Substitutions in a nanobody against a Planctomycetota protein

The target is a Planctomycetota protein annotated as "Signal peptide prediction", possibly just one domain of it: MRIIRYLWASPYTALGCLVGATALATGGSGKLVDGVWEFHGGAAVRFLNRLPLPNVAAITLGHSVIGRTAQALEDTRSHERVHVRQFERWGFFMGPAYLGCSVVLWLRGRDYYRDNPFEREAYAKQ

The starting nanobody, numbered sequentially along its chain: QVQLQESGGGLVQTGGSLRLSCKASGRDFKYYAMAWSRQAPGKQREFVASISSSYGYSYYSGSVKGRFTVSRDNAKETVYLQMNDLKPEDSAVYYCAALFGHYNYDDLDGFDYWGRGTQVTVSS

Computed backbone of the complex, before any changes:
């Protein structure tokens, strides 16, 4: 049921919408696309620059996506929608699961983003 | 894990055209963003064009926009740079680059893999 999936992912959606609100307040834009809030520009670019991958085009938080530009959102939409489904499955545990996988990969001398199972799934299904 | 080989460079007159090719060898070519850069003697490497890994969105530097077209063929694992209306200031060694995933495509510092380059010389 859709509402249960939204509620399960809602802590991350709230964070994404908070970042989105700062984007809107600082000259960025936002819109709802197929049940997912997409934000770009404004303060969202500074948020993206703070990530461990400072050149990332877009990132998913629950049922929200933060992108650098409108074109970045379009270019990555299929990829980020796989992440939305991952948030629907893992809910609150998505953050710890993703980061845990990355820590294990890093400790084993592997690429903690490229080899992360969540990222591999997103690239395979995009 | 990706090896890149550029080809198609050469000598051309002002106003002429060239098409550069960059053959990638390795796995997962379709998941790589691809870029072209160039470097003239005594100058810094500069961004020319890039193409995304998803829908093939392309990005261009201001100096080449409207004259150059980047494209990719995932089945042949090749990226192309069509260069039209060439000018002497376009003379440089042109490099192909690759980066896994979805990144800011006009930032060359993020690209992990680089080719050996191909010389383009535009005569007056």
């Amino acid at each position: 049921m859709r509402i249960i999936r939204y509620l399960w992912a809602s802590p991350y959606t709230a964070l994404g919408c908070l970042v989105g609100a700062t984007a809107l307040a600082t000259g960025g834009s936002g819109k709802l696309v197929d049940g997912v809030w997409e934000f770009h520009g404004g303060a969202a670019v500074r948020f993206l620059n703070r990530l461990p991958l400072p050149n990332v085009a877009a990132i998913t938080l629950g049922h929200s996506v933060i992108g650098r530009t409108a074109q970045a959102l379009e270019d990555t939409r299929s990829h980020e929608r796989v992440h939305v489904r991952q948030f629907e499955r893992w809910g609150f545990f998505m953050g710890p699961a993703y980061l845990g996988c990355s820590v294990v990969l890093w400790l084993r001398g592997r690429d903690y983003y490229r080899d992360n199972p969540f990222e591999r799934e997103a690239y395979a299904k995009q | 894990q990706v090896q890149l080989q550029e080809s198609g460079g050469g000598l051309v007159q002002t106003g002429g055209s060239l098409r550069l090719s960059c053959k990638a060898s390795g796995r997962d070519f379709k998941y790589y963003a691809m870029a072209w850069s160039r470097q003239a003697p005594g100058k810094q490497r500069e961004f020319v064009a890039s193409i995304s890994s998803s829908y093939g969105y392309s990005y261009y530097s201001g100096s080449v926009k409207g004259r150059f077209t980047v494209s990719r063929d995932n089945a042949k694992e090749t990226v192309y740079l069509q260069m039209n209306d060439l000018k002497p200031e376009d003379s440089a060694v042109y490099y192909c680059a690759a980066l896994f995933g979805h990144y800011n495509y006009d930032d060359l510092d993020g690209f992990d893999y680089w080719g050996r380059g191909t010389q383009v010389t535009v005569s007056s």

Nothing here is measured in a lab: every structure and every outcome is a computed prediction.

Step 1. We begin with D28E+Y55K, which is predicted to strengthen binding. In the binder's CDR1, D28 has no stable contact, whereas E28 forms salt bridges with the target's R114 and R120, plausibly because it reaches one carbon farther. In CDR2, Y55 lies against target E74 and D75 and hydrogen bonds to D75 and S78. K55 stays against D75 and bonds to the E74 backbone, placing a positive charge beside two acids. Either substitution could be responsible, and both enter the incumbent, our best design so far.

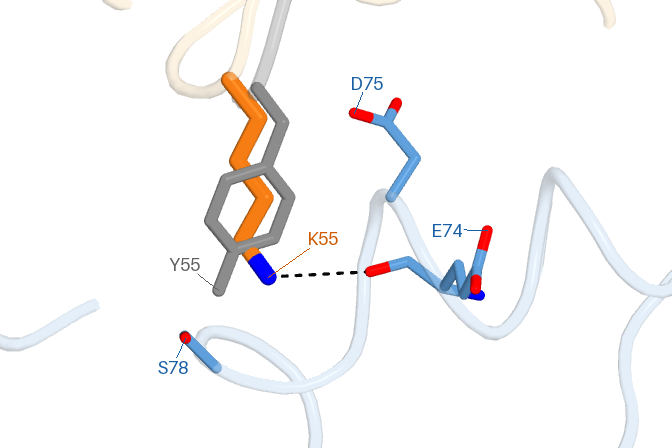
Y55K beside target E74, D75 and S78, with the old side chain in gray, the new one in orange and target residues in blue. Dashes in these pictures mark polar contacts in a single prediction; the text counts only contacts that most of the models share.

Step 2. With E28D+G101P, predicted affinity decreases sharply. In the incumbent, E28 pairs with the two target arginines and G101, in CDR3, just grazes target Y123. The variant cannot be placed reliably on the target. Since the starting design docks with D28, we may suspect the proline, which restricts the backbone where glycine leaves it free. We keep the incumbent.

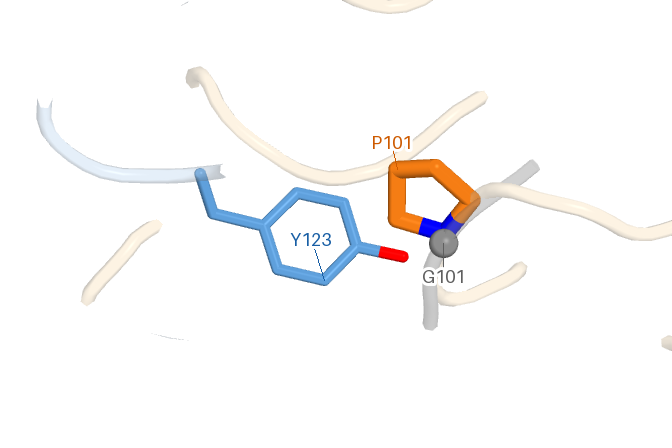
G101P with the target's Y123.

Step 3. K55R+Y59L, both in CDR2, is computed to be highly unfavorable. K55 sits at the target's E74 and D75, and Y59 rests on target Q71; afterward, no dependable binding geometry emerges. Arginine preserves the charge but has a broader tip, while leucine gives up an aromatic ring. We cannot tell which matters, and neither is retained.

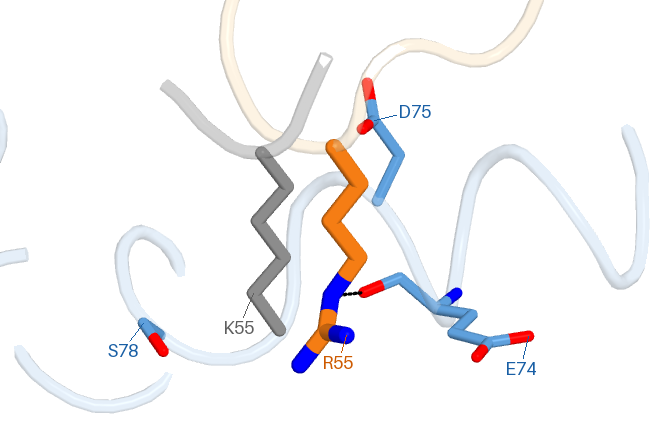
K55R near target E74, D75 and S78.

Step 4. H102M, in CDR3, is predicted to be roughly neutral. Methionine keeps the histidine's packing against target T76, H79 and Y123, along with its backbone hydrogen bond to Y123. It loses the hydrogen bond to Q126 and the backbone pairing with A57. That suggests filling this space matters more than those two bonds. With no clear gain, H102 stays.

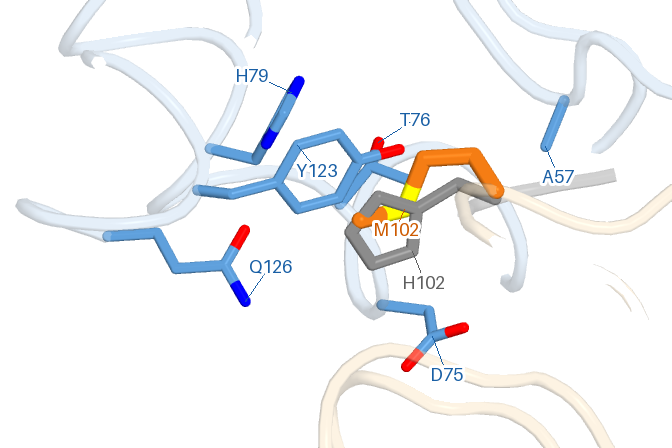
H102M among target A57, D75, T76, H79, Y123 and Q126.

Step 5. Next comes E28D+F100P, which is expected to reduce affinity greatly. Before the change, E28 holds its salt bridges and F100, in CDR3, leans on the target's R114 and Y123. After it, the model finds no convincing complex. Proline removes a ring well suited to arginine and tyrosine neighbors and constrains the loop, though the shorter acid may contribute too. The incumbent stands.

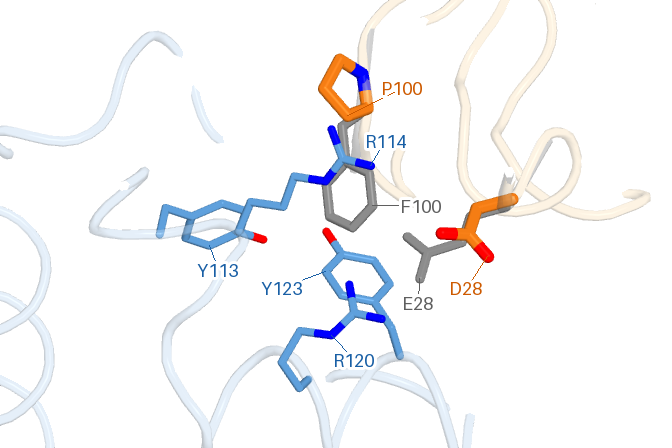
F100P and E28D overlaid on the earlier design's pose, with target Y113, R114, R120 and Y123.

Step 6. Y31I+Y57H is predicted to weaken binding severely. Y31, in CDR1, lies against target Y123 and hydrogen bonds to its backbone, while Y57, in CDR2, covers the helical residues Q71, E74 and D75 of the target. The variant's placement is uncertain. Isoleucine has no hydroxyl and histidine offers a smaller ring, so two separate patches may suffer at once. Both tyrosines remain.

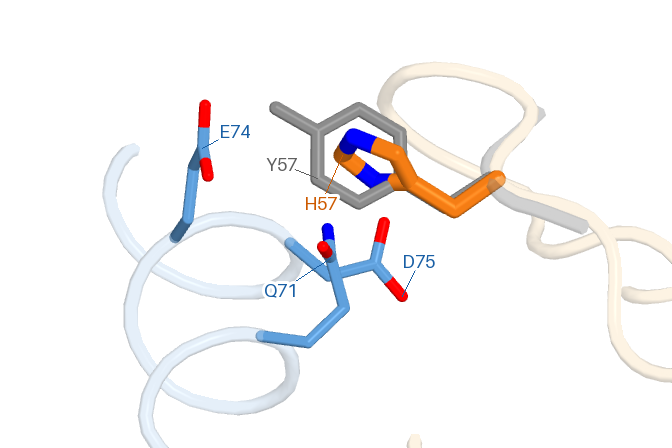
Y57H next to target Q71, E74 and D75.

Step 7. For A33G+Y103F, predicted affinity increases. Position 33, in CDR1, makes no lasting target contact as either residue. In CDR3, Y103 touches target P54 and N55, whereas F103 nestles among L53, N55, V56 and Y113. Shedding the hydroxyl probably lets the ring settle into this largely hydrophobic patch, although the glycine could help indirectly. We carry both forward.

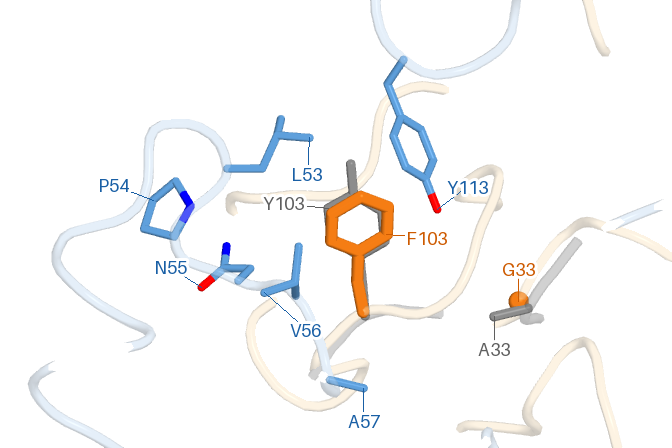
Y103F and A33G, with target L53, P54, N55, V56, A57 and Y113.

Step 8. E28Y+F103W is predicted to be strongly deleterious. W103 keeps all the phenylalanine's target neighbors and adds P54, and the binder's N104 gains packing against target N55. Y28, however, has no stable contact, so the salt bridges to R114 and R120 are gone. Their loss is the visible suspect, but the larger ring could also be a poorer fit despite touching more. We retain E28 and F103.

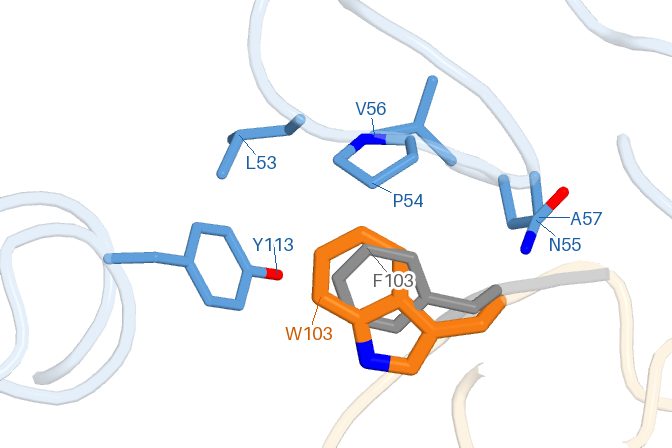
F103W among target L53, P54, N55, V56, A57 and Y113.

Step 9. The single substitution F100D is expected to reduce affinity drastically. In the incumbent, F100 packs against target Y113, R114 and Y123; with aspartate, no trustworthy complex forms. You might expect an acid to suit R114, but this site appears to need a broad, nonpolar surface more than a countercharge. Here we can assign the effect to one position, and F100 stays.

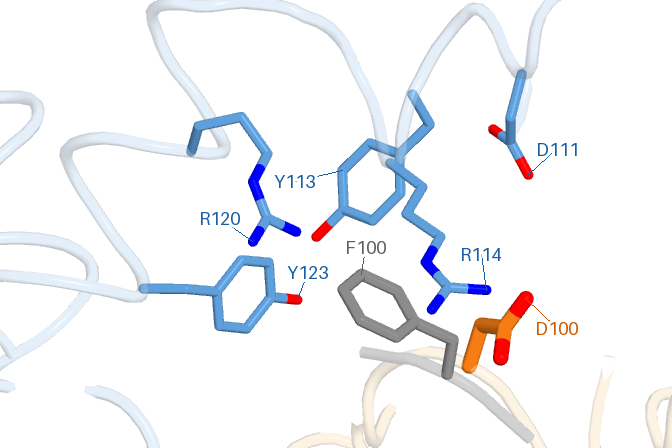
F100D superimposed on the earlier design's pose, with target D111, Y113, R114, R120 and Y123.

Step 10. Y57L+F100T is computed to be very unfavorable. It replaces Y57, which spans target Q71, E74 and D75 and hydrogen bonds to E74, and F100, which lies against Y113, R114 and Y123. The variant has no well-defined position on the target. Leucine cannot supply that hydrogen bond, and threonine probably leaves much of the phenylalanine's space empty. The incumbent is unchanged.

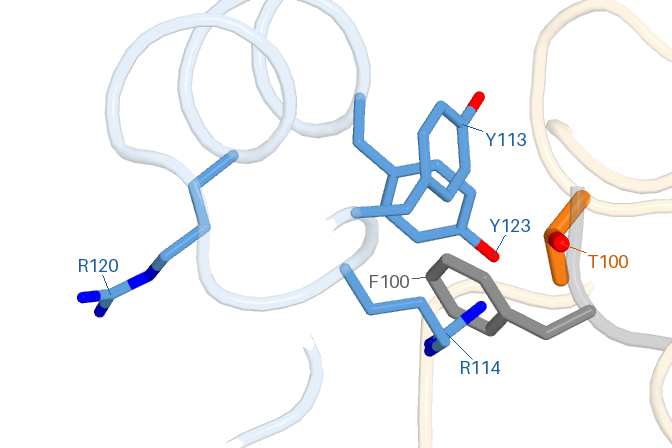
F100T with target Y113, R114, R120 and Y123.

Step 11. Y59N, on its own, is predicted to be beneficial. The CDR2 tyrosine rests against target Q71, while the smaller asparagine hardly reaches it. The contacts do not explain the gain, but they do suggest that this ring is dispensable. N59 joins the incumbent.

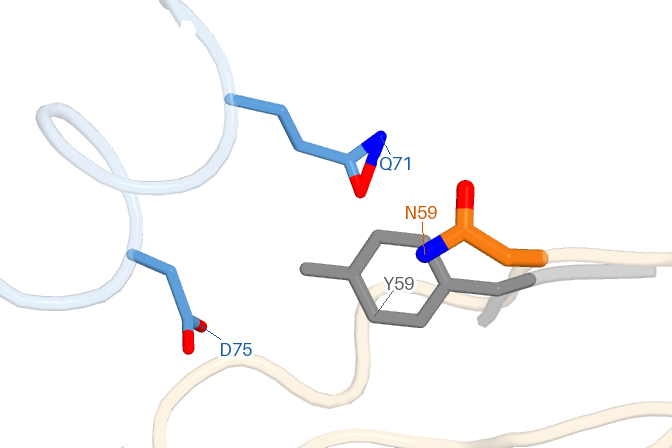
Y59N near target Q71 and D75.

Step 12. Predicted affinity decreases steeply with Y57D+G101L. Y57 normally covers target Q71, E74 and D75, and G101 brushes Y113 and Y123. The variant cannot be docked with confidence. Aspartate would bring a negative charge up to two target acids, and leucine may crowd a spot that has held no side chain. We adopt neither.

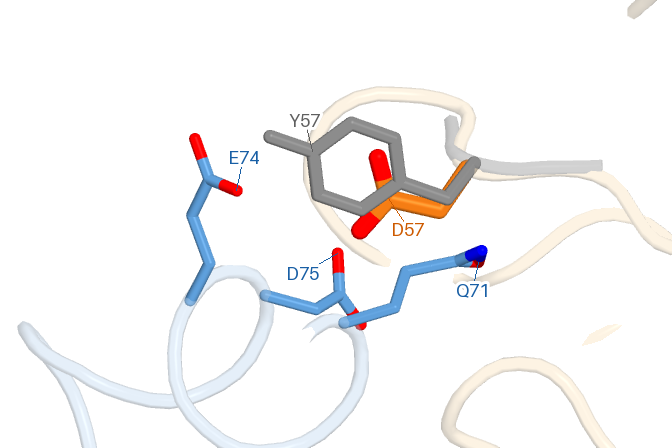
Y57D laid over the earlier design's pose, beside target Q71, E74 and D75.

Step 13. S52Y+G101Y is expected to reduce affinity by a wide margin. S52, in CDR2, hydrogen bonds to target D75, and G101 lies just within reach of Y113 and Y123. With tyrosines at both positions, the binding mode becomes uncertain. Plausibly one or both rings are too bulky for such close quarters. The small residues stay.

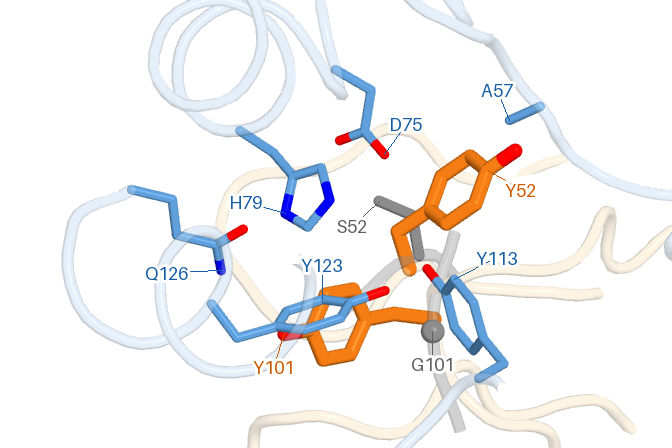
G101Y and S52Y overlaid on the earlier design's pose, with target A57, D75, H79, Y113, Y123 and Q126.

Step 14. Y32R+Y57D is predicted to weaken binding substantially. Y32, in CDR1, hydrogen bonds to target R114, as Y57 does to target E74. No reliable arrangement survives the change. Each substitution would set like charges together, arginine by arginine and aspartate by glutamate, so repulsion is a reasonable inference at either site. We keep the incumbent.

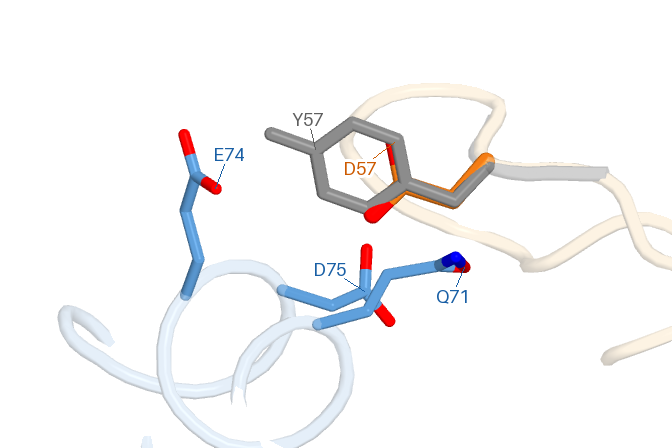
Y57D placed on the earlier design's pose, with target Q71, E74 and D75.

Step 15. S53F+G110F is expected to enhance affinity. In CDR2, S53 has no persistent contact, and F53 only skims target Y123 and Q126. In CDR3, G110 grazes target N55, whereas F110 packs against both P54 and N55. Elsewhere, the binder's E28 loses its salt bridge to R120 and its D107 loses a hydrogen bond to N55. The added packing may outweigh those losses, though neither ring is tested alone. Both go into the incumbent.

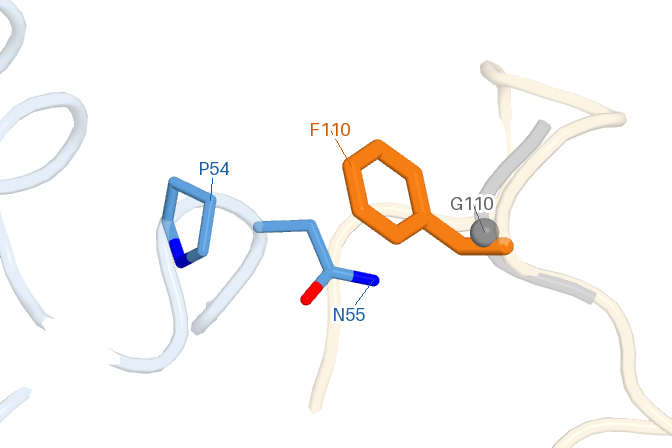
G110F beside target P54 and N55.

Step 16. Y32I+H102D is computed to be strongly unfavorable. Y32 bonds to target R114, and H102 fits against T76, H79 and Y123 while hydrogen bonding to A57, Y123 and Q126. The variant yields no credible complex. Isoleucine cannot replace the tyrosine's bond, and a short, charged aspartate may fail to fill a space where methionine is tolerated. Neither is kept.

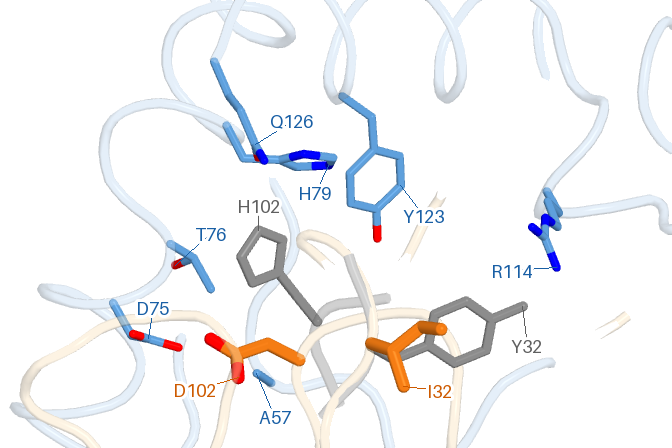
H102D and Y32I superimposed on the earlier design's pose, with target A57, D75, T76, H79, R114, Y123 and Q126.

The best design overall is the one from step 15, carrying D28E+A33G+S53F+Y55K+Y59N+Y103F+G110F. Its interface is modelled with confidence, and it is predicted to bind far more strongly than the starting nanobody.

Here is its sequence: QVQLQESGGGLVQTGGSLRLSCKASGREFKYYGMAWSRQAPGKQREFVASISFSKGYSNYSGSVKGRFTVSRDNAKETVYLQMNDLKPEDSAVYYCAALFGHFNYDDLDFFDYWGRGTQVTVSS

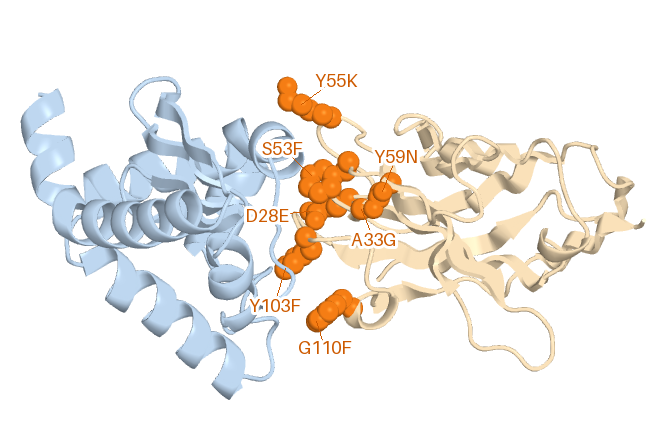
The whole final complex, with the target in pale blue, the binder in pale orange and side chains that differ from the start as orange spheres.

So what does this target want from a binder? Around its R114 and Y123, the predictions favor an aromatic ring at binder position 100, the best-isolated requirement, together with glutamate at 28 and hydrogen-bonding tyrosines at 31 and 32. Next door, they favor glycine at 101 and a space-filling histidine or methionine at 102.

Along the target's acidic helix, at E74 and D75, they favor small hydrogen-bonding serines at binder positions 52 and 54, lysine at 55 and tyrosine at 57, with asparagine preferred to tyrosine at 59. On the target loop from L53 to A57, they favor phenylalanines at binder positions 103 and 110, alongside the backbone pairing of N104 with target N55.

The predictions argue against stripping the rings from 57 or 100, putting bulk at 52 or 101, introducing proline at 100 or 101, and facing target charges with like charges. Most of these preferences come from paired substitutions, so treat the assignment to any one position as an inference.